# Reshaping a minibinder against a bacterial mRNA interferase

The surface that this binder covered on a bacterial mRNA interferase combined a hydrophobic patch, formed by strand and helix residues, with loops offering exposed backbone groups and charged side chains. The binder was a helical miniprotein of 74 residues. All structures and binding effects described here came from computational prediction, so they are plausible guesses rather than measurements.

Target sequence: MNVGDIYWVNLAPTLGDEIKKTRPVVILNGGHSKHLKLAIVVPVTTWNPNWEGNPFFVCLEPSVSNALQKKSAIDCYQLRSLSHQRFLEKLGQINSAELDAVKKAVALILDIDPEHCT

Starting binder sequence: GNEEEEEEFKEPYGPDDFELFLEEIDEFYGELSEDVKRKYRRLKRLYRRNKGNLRIARRIQRYIVAIMLMVESQ

A model of the two together, with the target as the first chain:
């Protein structure tokens, strides 16, 4: 799994469950550390025109490289970690401009989401 | 709104994935910097107080991601 790859993942509630809820995600960190069997991802969803100009929804046009069937968005608000066990197969990859946009959006999300409690 | 699409990504962080994260971090806890240890302890408290609470699931995921990035930079 490489940064910028798009994978199908199983979002069933329990690890190892029957495949029921598959969604594409973009890999931001494949968990190359031998300590962690988790990856950092951002999900891909159907484009909504209301997100035009919003940097936290990165537009993806269908292409041979990403294998998407329709105009889509990377939803950076839904940044999360997923077990490697949830990953099914590679769908494709995003380009460098798209990856740069995602990295910038994620950096902002992590900066403006401070430690919750005091 | 787009409730159907948003509901697919409003799920909690997946209890099993979180338990895996806890097991892996605990295995090398003593090697973590004090900053990471504090953040990890706060995450554990947040999780215990809010187990099953969907309203903070996104916050917990971002907290986990922040810790993962800090661990990888060590």
């Amino acid at each position: 799994m490489n940064v910028g790859d798009i994978y199908w993942v199983n979002l069933a509630p329990t690890l190892g469950d029957e495949i029921k809820k598959t969604r594409p995600v973009v890999i931001l960190n494949g968990g190359h550390s031998k300590h962690l069997k988790l990856a950092i991802v951002v999900p891909v969803t159907t484009w909504n025109p209301n997100w035009e100009g919003n940097p936290f929804f990165v537009c993806l046009e269908p292409s041979v490289s990403n294998a998407l069937q329709k105009k889509s968005a990377i939803d950076c608000y839904q940044l999360r970690s997923l077990s490697h066990q949830r990953f099914l197969e590679k769908l494709g990859q995003i380009n460098s401009a798209e990856l740069d946009a995602v990295k910038k959006a994620v950096a902002l999300i992590l900066d403006i989401d401070p430690e919750h409690c005091t | 709104g787009n409730e159907e699409e948003e509901e697919e990504f409003k799920e909690p962080y997946g209890p099993d994935d979180f338990e895996l994260f806890l097991e892996e971090i605990d295995e090398f806890y003593g090697e973590l910097s004090e900053d990471v240890k504090r953040k990890y302890r706060r995450l554990k408290r947040l999780y215990r107080r809010n187990k099953g609470n969907l309203r903070i699931a996104r916050r917990i995921q971002r907290y986990i991601v922040a810790i993962m990035l800090m661990v990888e930079s060590q």

At the start, the binder's fourth helix laid Val65, Met68 and Leu69 around target Ile40. Its second helix followed the target loop from His35 to Leu38 and reached target Arg86, while Phe9 of its first helix rested against target Leu11, Arg23, Pro43 and Gln78. Each variant was made from, and compared with, the best design so far, called the parent.

## Asp16Glu

Asp16Glu left predicted affinity about the same, and the parent was kept. In the second helix, both side chains touched target Thr14 and hydrogen-bonded to the backbone of target Leu15, although glutamate no longer packed against that leucine. The extra methylene apparently added little to an interaction already within reach.

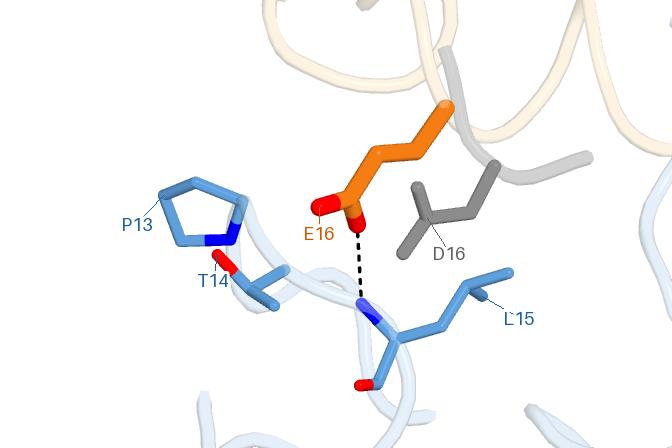
Asp16Glu is shown with the old side chain in gray, the new one in orange, and target Pro13, Thr14 and Leu15 in blue. Dashes in these pictures mark polar contacts in a single prediction; the description keeps to bonds found in a majority of the models.

## Gln61Asp/Leu69Gln/Glu72Gln

Gln61Asp/Leu69Gln/Glu72Gln came out far behind in the prediction. In the parent's fourth helix, Gln61 hydrogen-bonded to target Ser81, Leu69 lay against target Ile40, and Glu72 hydrogen-bonded to target Asn29. The variant could not be placed reliably. A shorter reach at 61 or a polar group at 69 may have hurt, but the effects were inseparable.

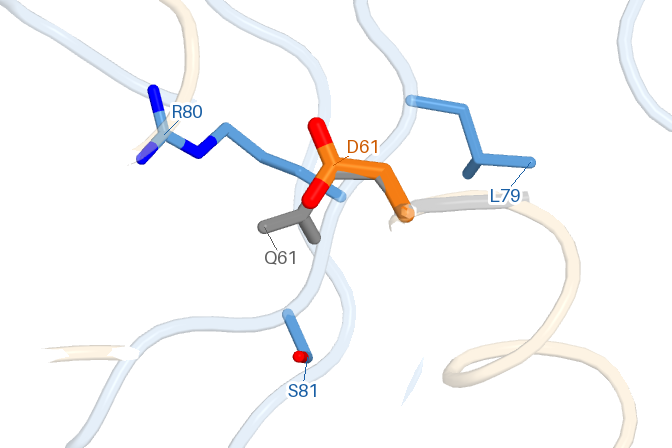
Gln61Asp is shown beside target Leu79, Arg80 and Ser81.

## Asp16Pro/Tyr63Trp/Val65Gly

Predicted affinity was much lower with Asp16Pro/Tyr63Trp/Val65Gly, and no dependable complex emerged. Binder Val65 had nestled among target Ile40, Leu79, Arg80 and Leu110, and binder Tyr63 had touched target Glu115. Glycine removes hydrophobic bulk and destabilizes helices, proline cannot reproduce aspartate's hydrogen bond, and tryptophan needs more room, so any of them could have contributed.

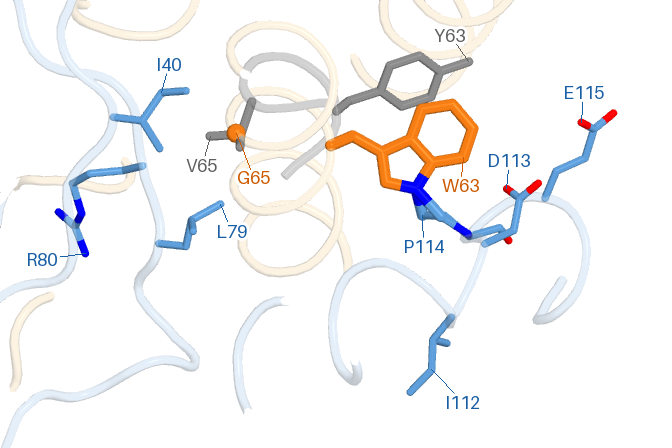
Val65Gly and Tyr63Trp appear with target Ile40, Leu79, Arg80 and Ile112 through Glu115.

## Glu5Asp/Asp16Glu/Glu24Asn

Glu5Asp/Asp16Glu/Glu24Asn came out ahead in the prediction and became the parent. In the second helix, Glu24 had hydrogen-bonded to the backbone of target Lys37, whereas Asn24 engaged the backbones of both His35 and Lys37. An amide can donate as well as accept hydrogen bonds, which may suit this loop.

Binder Asp5 only grazed the target, and Glu16 preserved the contacts of Asp16. Elsewhere, binder Glu27 gained a salt bridge to target Lys37, and binder Glu11 and Glu31 gained hydrogen bonds to target Arg80 and His35, respectively. This variant alone could not assign the credit.

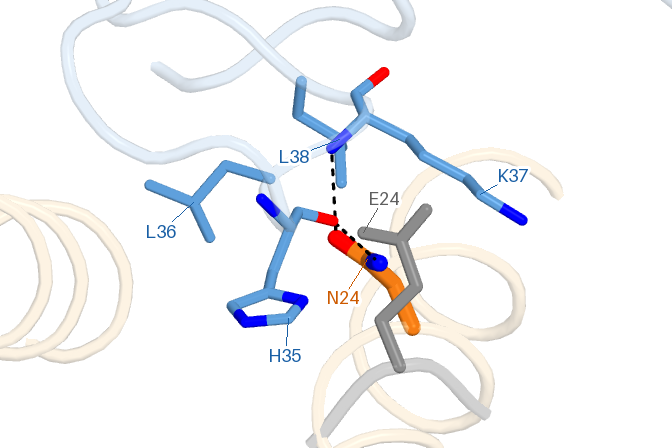
Glu24Asn is shown against target His35, Leu36, Lys37 and Leu38.

## Asn24Glu

The reversal Asn24Glu was expected to give a much weaker binder. Glutamate kept the backbone bond to target Lys37 but lost the one to His35, and binder Phe9 lost its packing against target Leu11, Arg23 and Pro43. Because binder Asp5 and Glu16 remained, this comparison isolated the value of asparagine in the parent, plausibly its two-point hold on the loop.

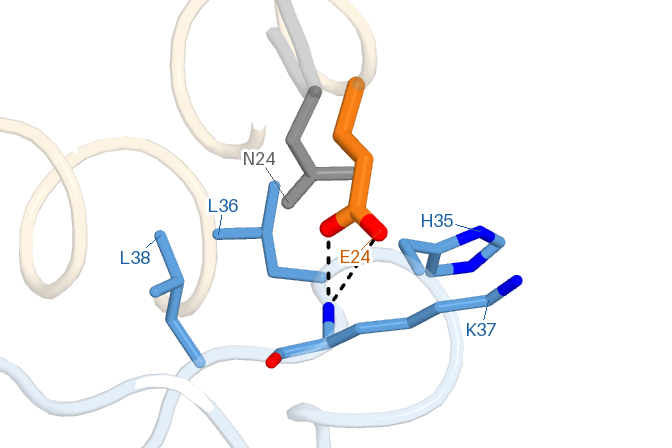
Asn24Glu appears beside the target loop from His35 to Leu38.

## Glu7Trp

Glu7Trp lowered predicted affinity. In the first helix, glutamate had merely brushed target Arg23, while tryptophan lay against target Pro43, Thr45 and Gln78. However, binder Phe9 lost contacts with target Arg23 and Arg80, and binder Asn24 lost its bond to target His35. The large ring seemed to win its own contacts at the expense of more useful ones.

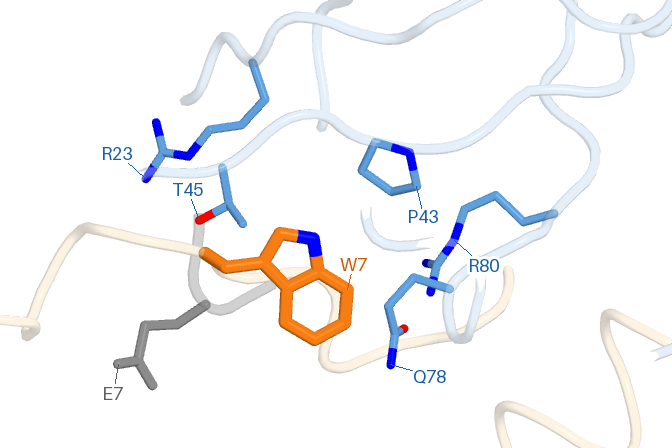
Glu7Trp is shown with target Arg23, Pro43, Thr45, Gln78 and Arg80.

## Tyr63Lys

With Tyr63Lys, the design was expected to be a stronger binder, and the substitution was carried forward. The fourth-helix tyrosine had only skimmed target Glu115 and Cys117. Lysine settled against target Asp113, and its positive charge may have suited that acidic neighborhood, although no salt bridge was seen.

The binder also shifted, bringing its Phe21 against target Leu36 and Ile40 and its Tyr13 against target Arg80, which binder Phe9 and Glu11 released. The benefit could therefore have arisen partly away from the substituted position.

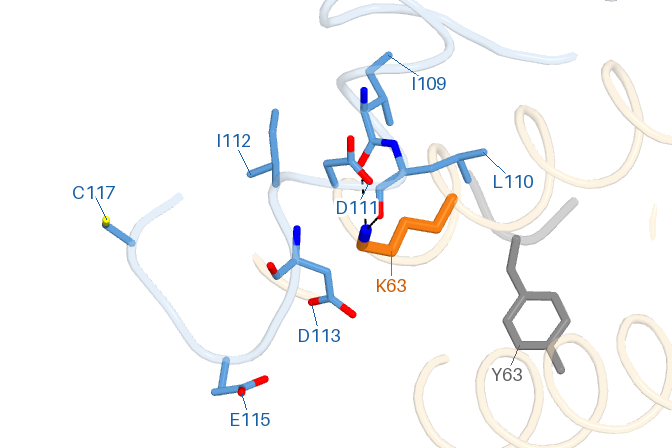
Tyr63Lys appears with target Ile109 through Asp113, Glu115 and Cys117.

## Asn24Trp

Asn24Trp fell far behind the new parent in the prediction, with no trustworthy binding arrangement. Asparagine had bonded to the backbone of target His35 and Lys37 while fitting against Leu36. A bulky indole probably could neither occupy that space nor reproduce those bonds.

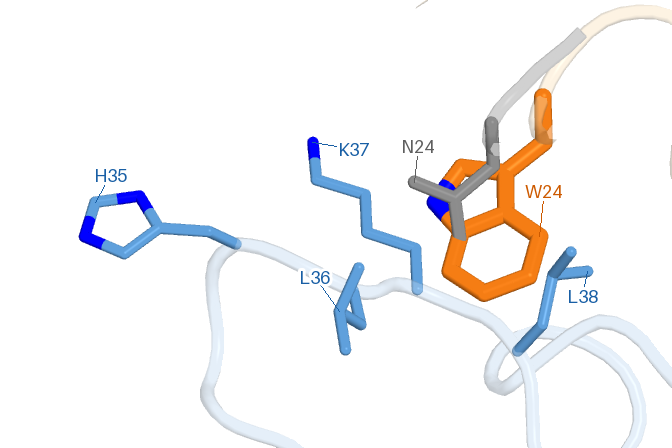
Asn24Trp is shown next to target His35, Leu36, Lys37 and Leu38.

## Phe28Ile/Arg62Lys/Ala66Leu

Predicted affinity dropped sharply for Phe28Ile/Arg62Lys/Ala66Leu. Binder Phe28 had covered target His35 and Leu36, and binder Ala66 had touched target Leu110, but neither replacement held a consistent contact. Binder Lys62 lay against target Ile109 and Leu110 without arginine's bond to the backbone of target Tyr77. The binder moved, and its Phe21 left target Leu36 and Ile40. No single substitution could be blamed.

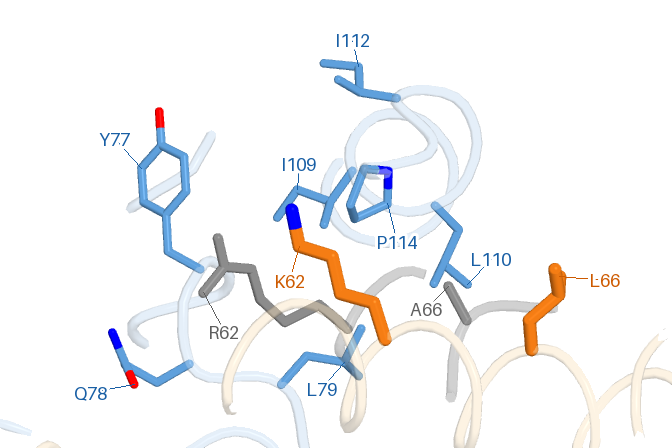
Arg62Lys and Ala66Leu are shown near target Tyr77, Gln78, Leu79, Ile109 and Leu110.

## Tyr13Ile/Gly14Leu/Phe28Ile

A much weaker binder was predicted for Tyr13Ile/Gly14Leu/Phe28Ile. In the binder loop before the second helix, position 13 traded target Leu11 and Arg80 for Ser81, while Leu14 leaned on target Arg86. Binder Ile28 retained target His35 but not Leu36. The binder shifted and lost the salt bridge from its Glu8 to target Arg23. Altered loop shape or the loss of either aromatic ring might have been responsible.

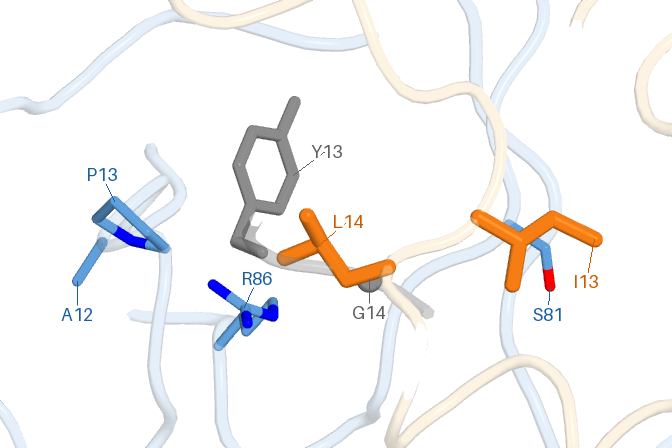
Tyr13Ile and Gly14Leu appear with target Ala12, Pro13, Ser81 and Arg86, with the old binder superimposed on the new pose.

## Arg59Lys

Arg59Lys finished about level with the parent in the prediction and was not adopted. In the fourth helix, arginine had lacked a stable target partner. Lysine touched target Cys117, and binder Arg62 regained contact with target Ile109. The charge was conserved, and the added contacts apparently counted for little.

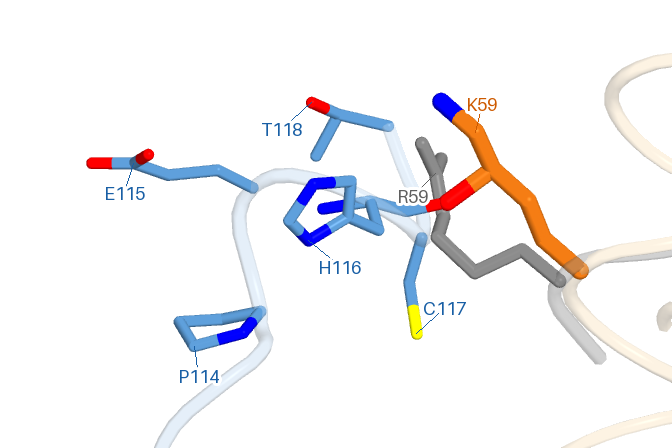
Arg59Lys is shown beside target Pro114 through Thr118.

## Phe28Leu

Predicted affinity was essentially unchanged by Phe28Leu, so phenylalanine stayed. Leucine kept the contact with target His35 and gave up target Leu36, which binder Met68 picked up. An aromatic ring thus seemed dispensable at this second-helix position, at least when leucine took its place.

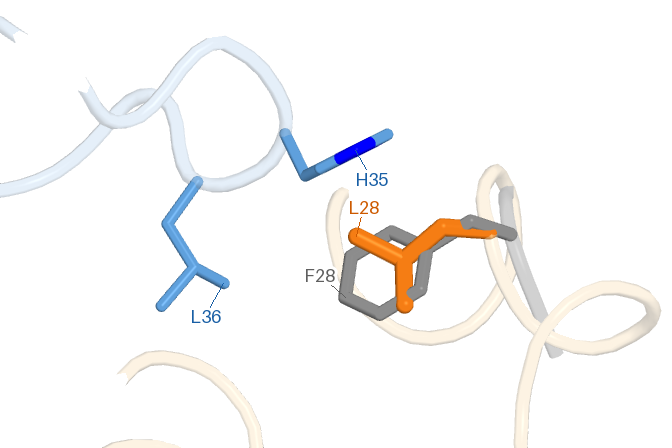
Phe28Leu appears against target His35 and Leu36.

## Tyr13Leu/Leu20Trp/Phe21Leu

Tyr13Leu/Leu20Trp/Phe21Leu trailed the parent by a wide margin in the prediction, and its placement was uncertain. Binder Phe21 had spanned target Leu36, Leu38, Ile40 and Ser81, with binder Leu20 also against Leu38 and binder Tyr13 against target Leu11 and Arg80. Shrinking two side chains while enlarging a third probably spoiled this fit, though their shares were unknown.

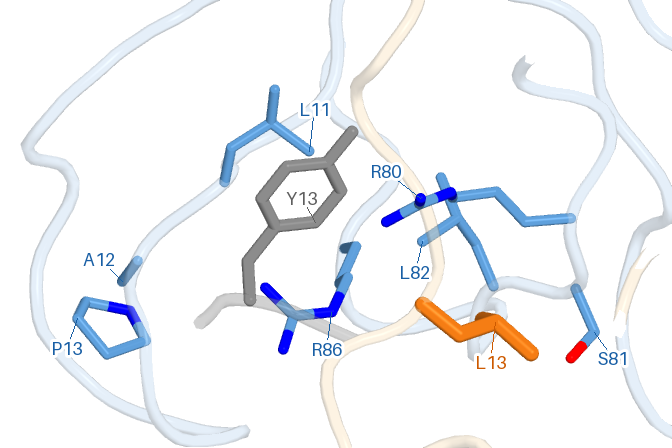
Tyr13Leu is overlaid on the earlier design's pose near target Leu11, Pro13, Arg80 and Leu82.

## Val65Lys

Val65Lys was expected to weaken binding greatly, and it yielded no reliable complex. Valine had sat against target Ile40, Leu79 and Arg80. Lysine would bring a long, charged side chain into a largely hydrophobic site beside another positive charge, a likely reason for the loss.

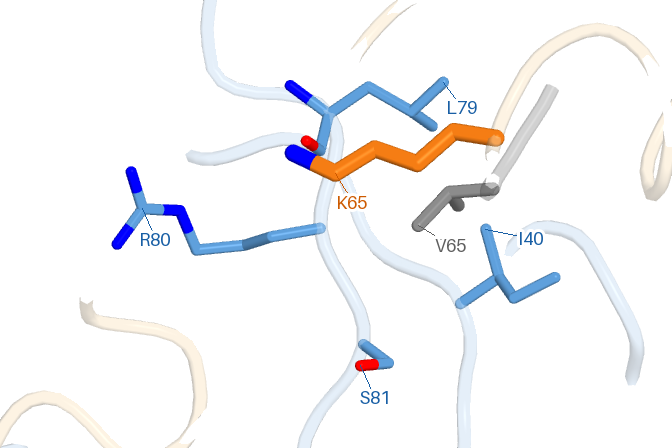
Val65Lys is overlaid on the earlier design's pose beside target Ile40, Leu79, Arg80 and Ser81.

## Asp17Ala

Asp17Ala gave far lower predicted affinity. From the second helix, aspartate had formed a salt bridge with target Arg86, hydrogen-bonded to the backbone of target Ser83 and touched target Leu82. Alanine can supply neither polar interaction, and the lack of a convincing bound structure suggested that the carboxylate had been an anchor.

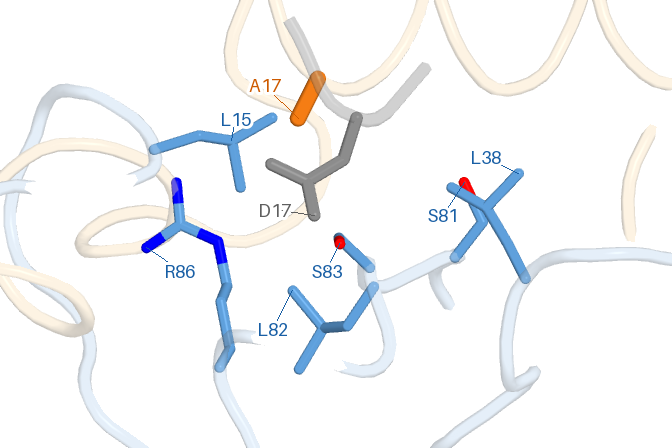
Asp17Ala is superimposed on the earlier design's pose near target Leu82, Ser83 and Arg86.

## Leu69Asp

The prediction put Leu69Asp far behind and left its position on the target unresolved. Leucine had packed against target Leu28, Asn29 and Ile40. Burying a carboxylate there would probably cost it its surrounding water without supplying a compensating charge.

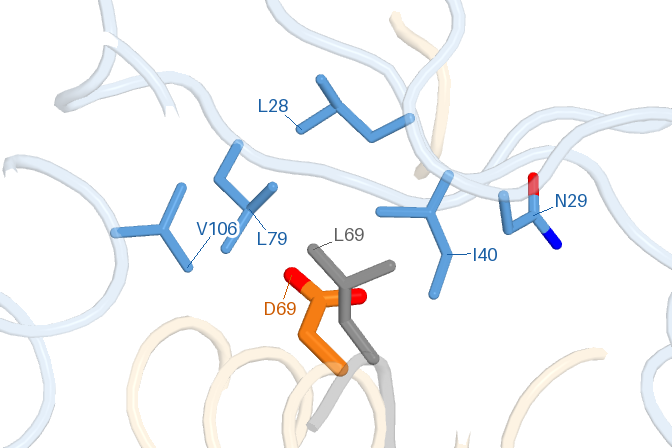
Leu69Asp is overlaid on the earlier design's pose among target Leu28, Asn29, Ile40, Leu79 and Val106.

## Asn24Arg

Asn24Arg was expected to be a far weaker binder and could not be positioned with confidence. Arginine can donate hydrogen bonds, but it is much longer than asparagine and would bring positive charge near target Lys37. Together with glutamate and tryptophan, it suggested that the target backbone at His35 and Lys37 favored a compact, neutral amide.

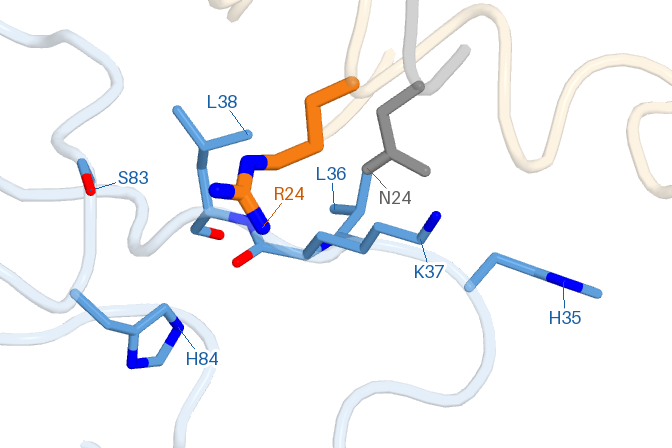
Asn24Arg is superimposed on the earlier design's pose with target His35 through Leu38, Ser83 and His84.

## Gly14Asn

Predicted affinity rose with Gly14Asn, which became the parent. The loop glycine had made only glancing contact with target Pro13 and Arg86. Asparagine hydrogen-bonded to target Arg80 and rested against target Leu82. Binder Tyr13 lost its contact with target Leu11, but a close approach between the like charges of binder Arg58 and target Arg80 also disappeared. Both the new bond and the reduced repulsion may have helped.

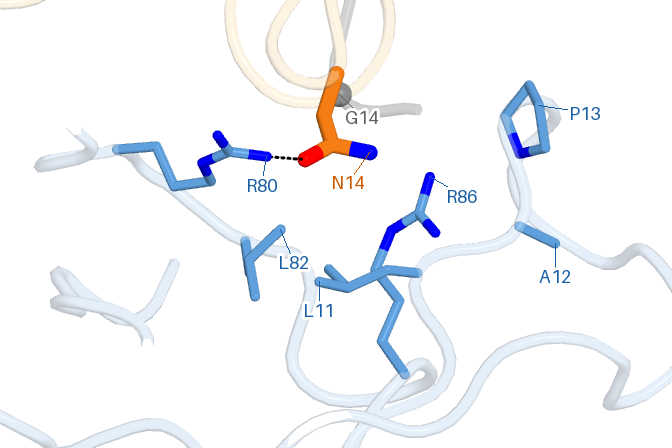
Gly14Asn is shown with target Pro13, Arg80, Leu82 and Arg86.

## Glu8Gln/Phe28Thr/Leu43Tyr

Glu8Gln/Phe28Thr/Leu43Tyr came out far behind in the prediction, without a well-defined complex. Binder Glu8 had touched target Lys21, and binder Phe28 had covered target His35 and Leu36. Leu43, in the binder's third helix, had no lasting target contact. Threonine may have offered too little hydrophobic surface, or tyrosine may have disturbed the binder's fold, but the contacts did not settle the cause.

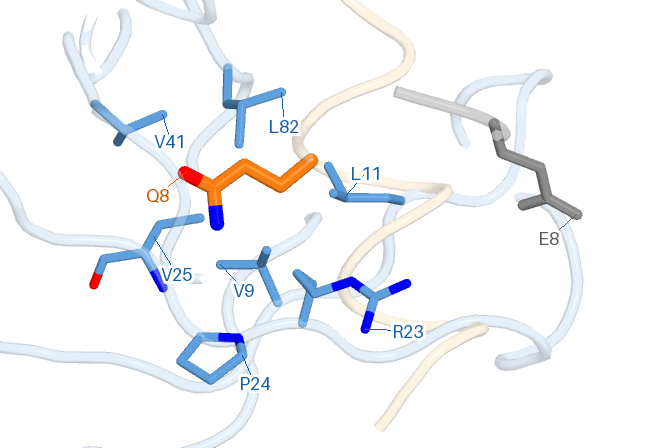
Glu8Gln is overlaid on the earlier design's pose near target Val9, Leu11, Arg23 and Pro24.

## The resulting design

The best design carried Glu5Asp/Gly14Asn/Asp16Glu/Glu24Asn/Tyr63Lys. Its predicted affinity was far higher than that of the starting binder, and its interface was modelled with confidence.

Final binder sequence: GNEEDEEEFKEPYNPEDFELFLENIDEFYGELSEDVKRKYRRLKRLYRRNKGNLRIARRIQRKIVAIMLMVESQ

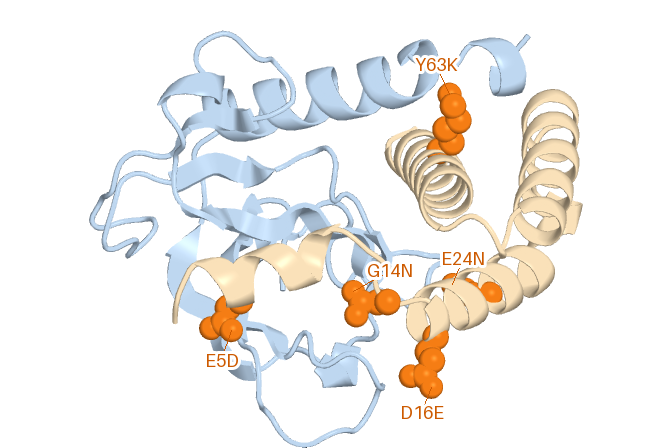
The whole final complex shows the target in pale blue and the binder in pale orange, with side chains that differ from the start as orange spheres.

## What this target wants from a binder

The predictions favored a hydrophobic center around target Ile40, supplied by binder Phe21, Val65 and Leu69. A charge at 65 or 69 was very costly, while the case for Phe21 rested on its contacts and on combined substitutions. Nearby, binder position 28 accepted either phenylalanine or leucine against target His35.

Around that center, the predictions favored short polar side chains with specific partners: binder Asp17 for target Ser83 and Arg86, binder Asn24 for the backbone of target His35 and Lys37, and binder Asn14 for target Arg80. Lysine was preferred to tyrosine at binder position 63, where it ended up hydrogen-bonded to the backbone of target Leu110. Aspartate or glutamate served at binder position 16, and arginine or lysine at 59.

The changes to avoid, by these predictions, were charging the hydrophobic center, removing the carboxylate at 17, putting long or bulky side chains at 24, and adding tryptophan at 7, where new contacts came with the loss of established ones.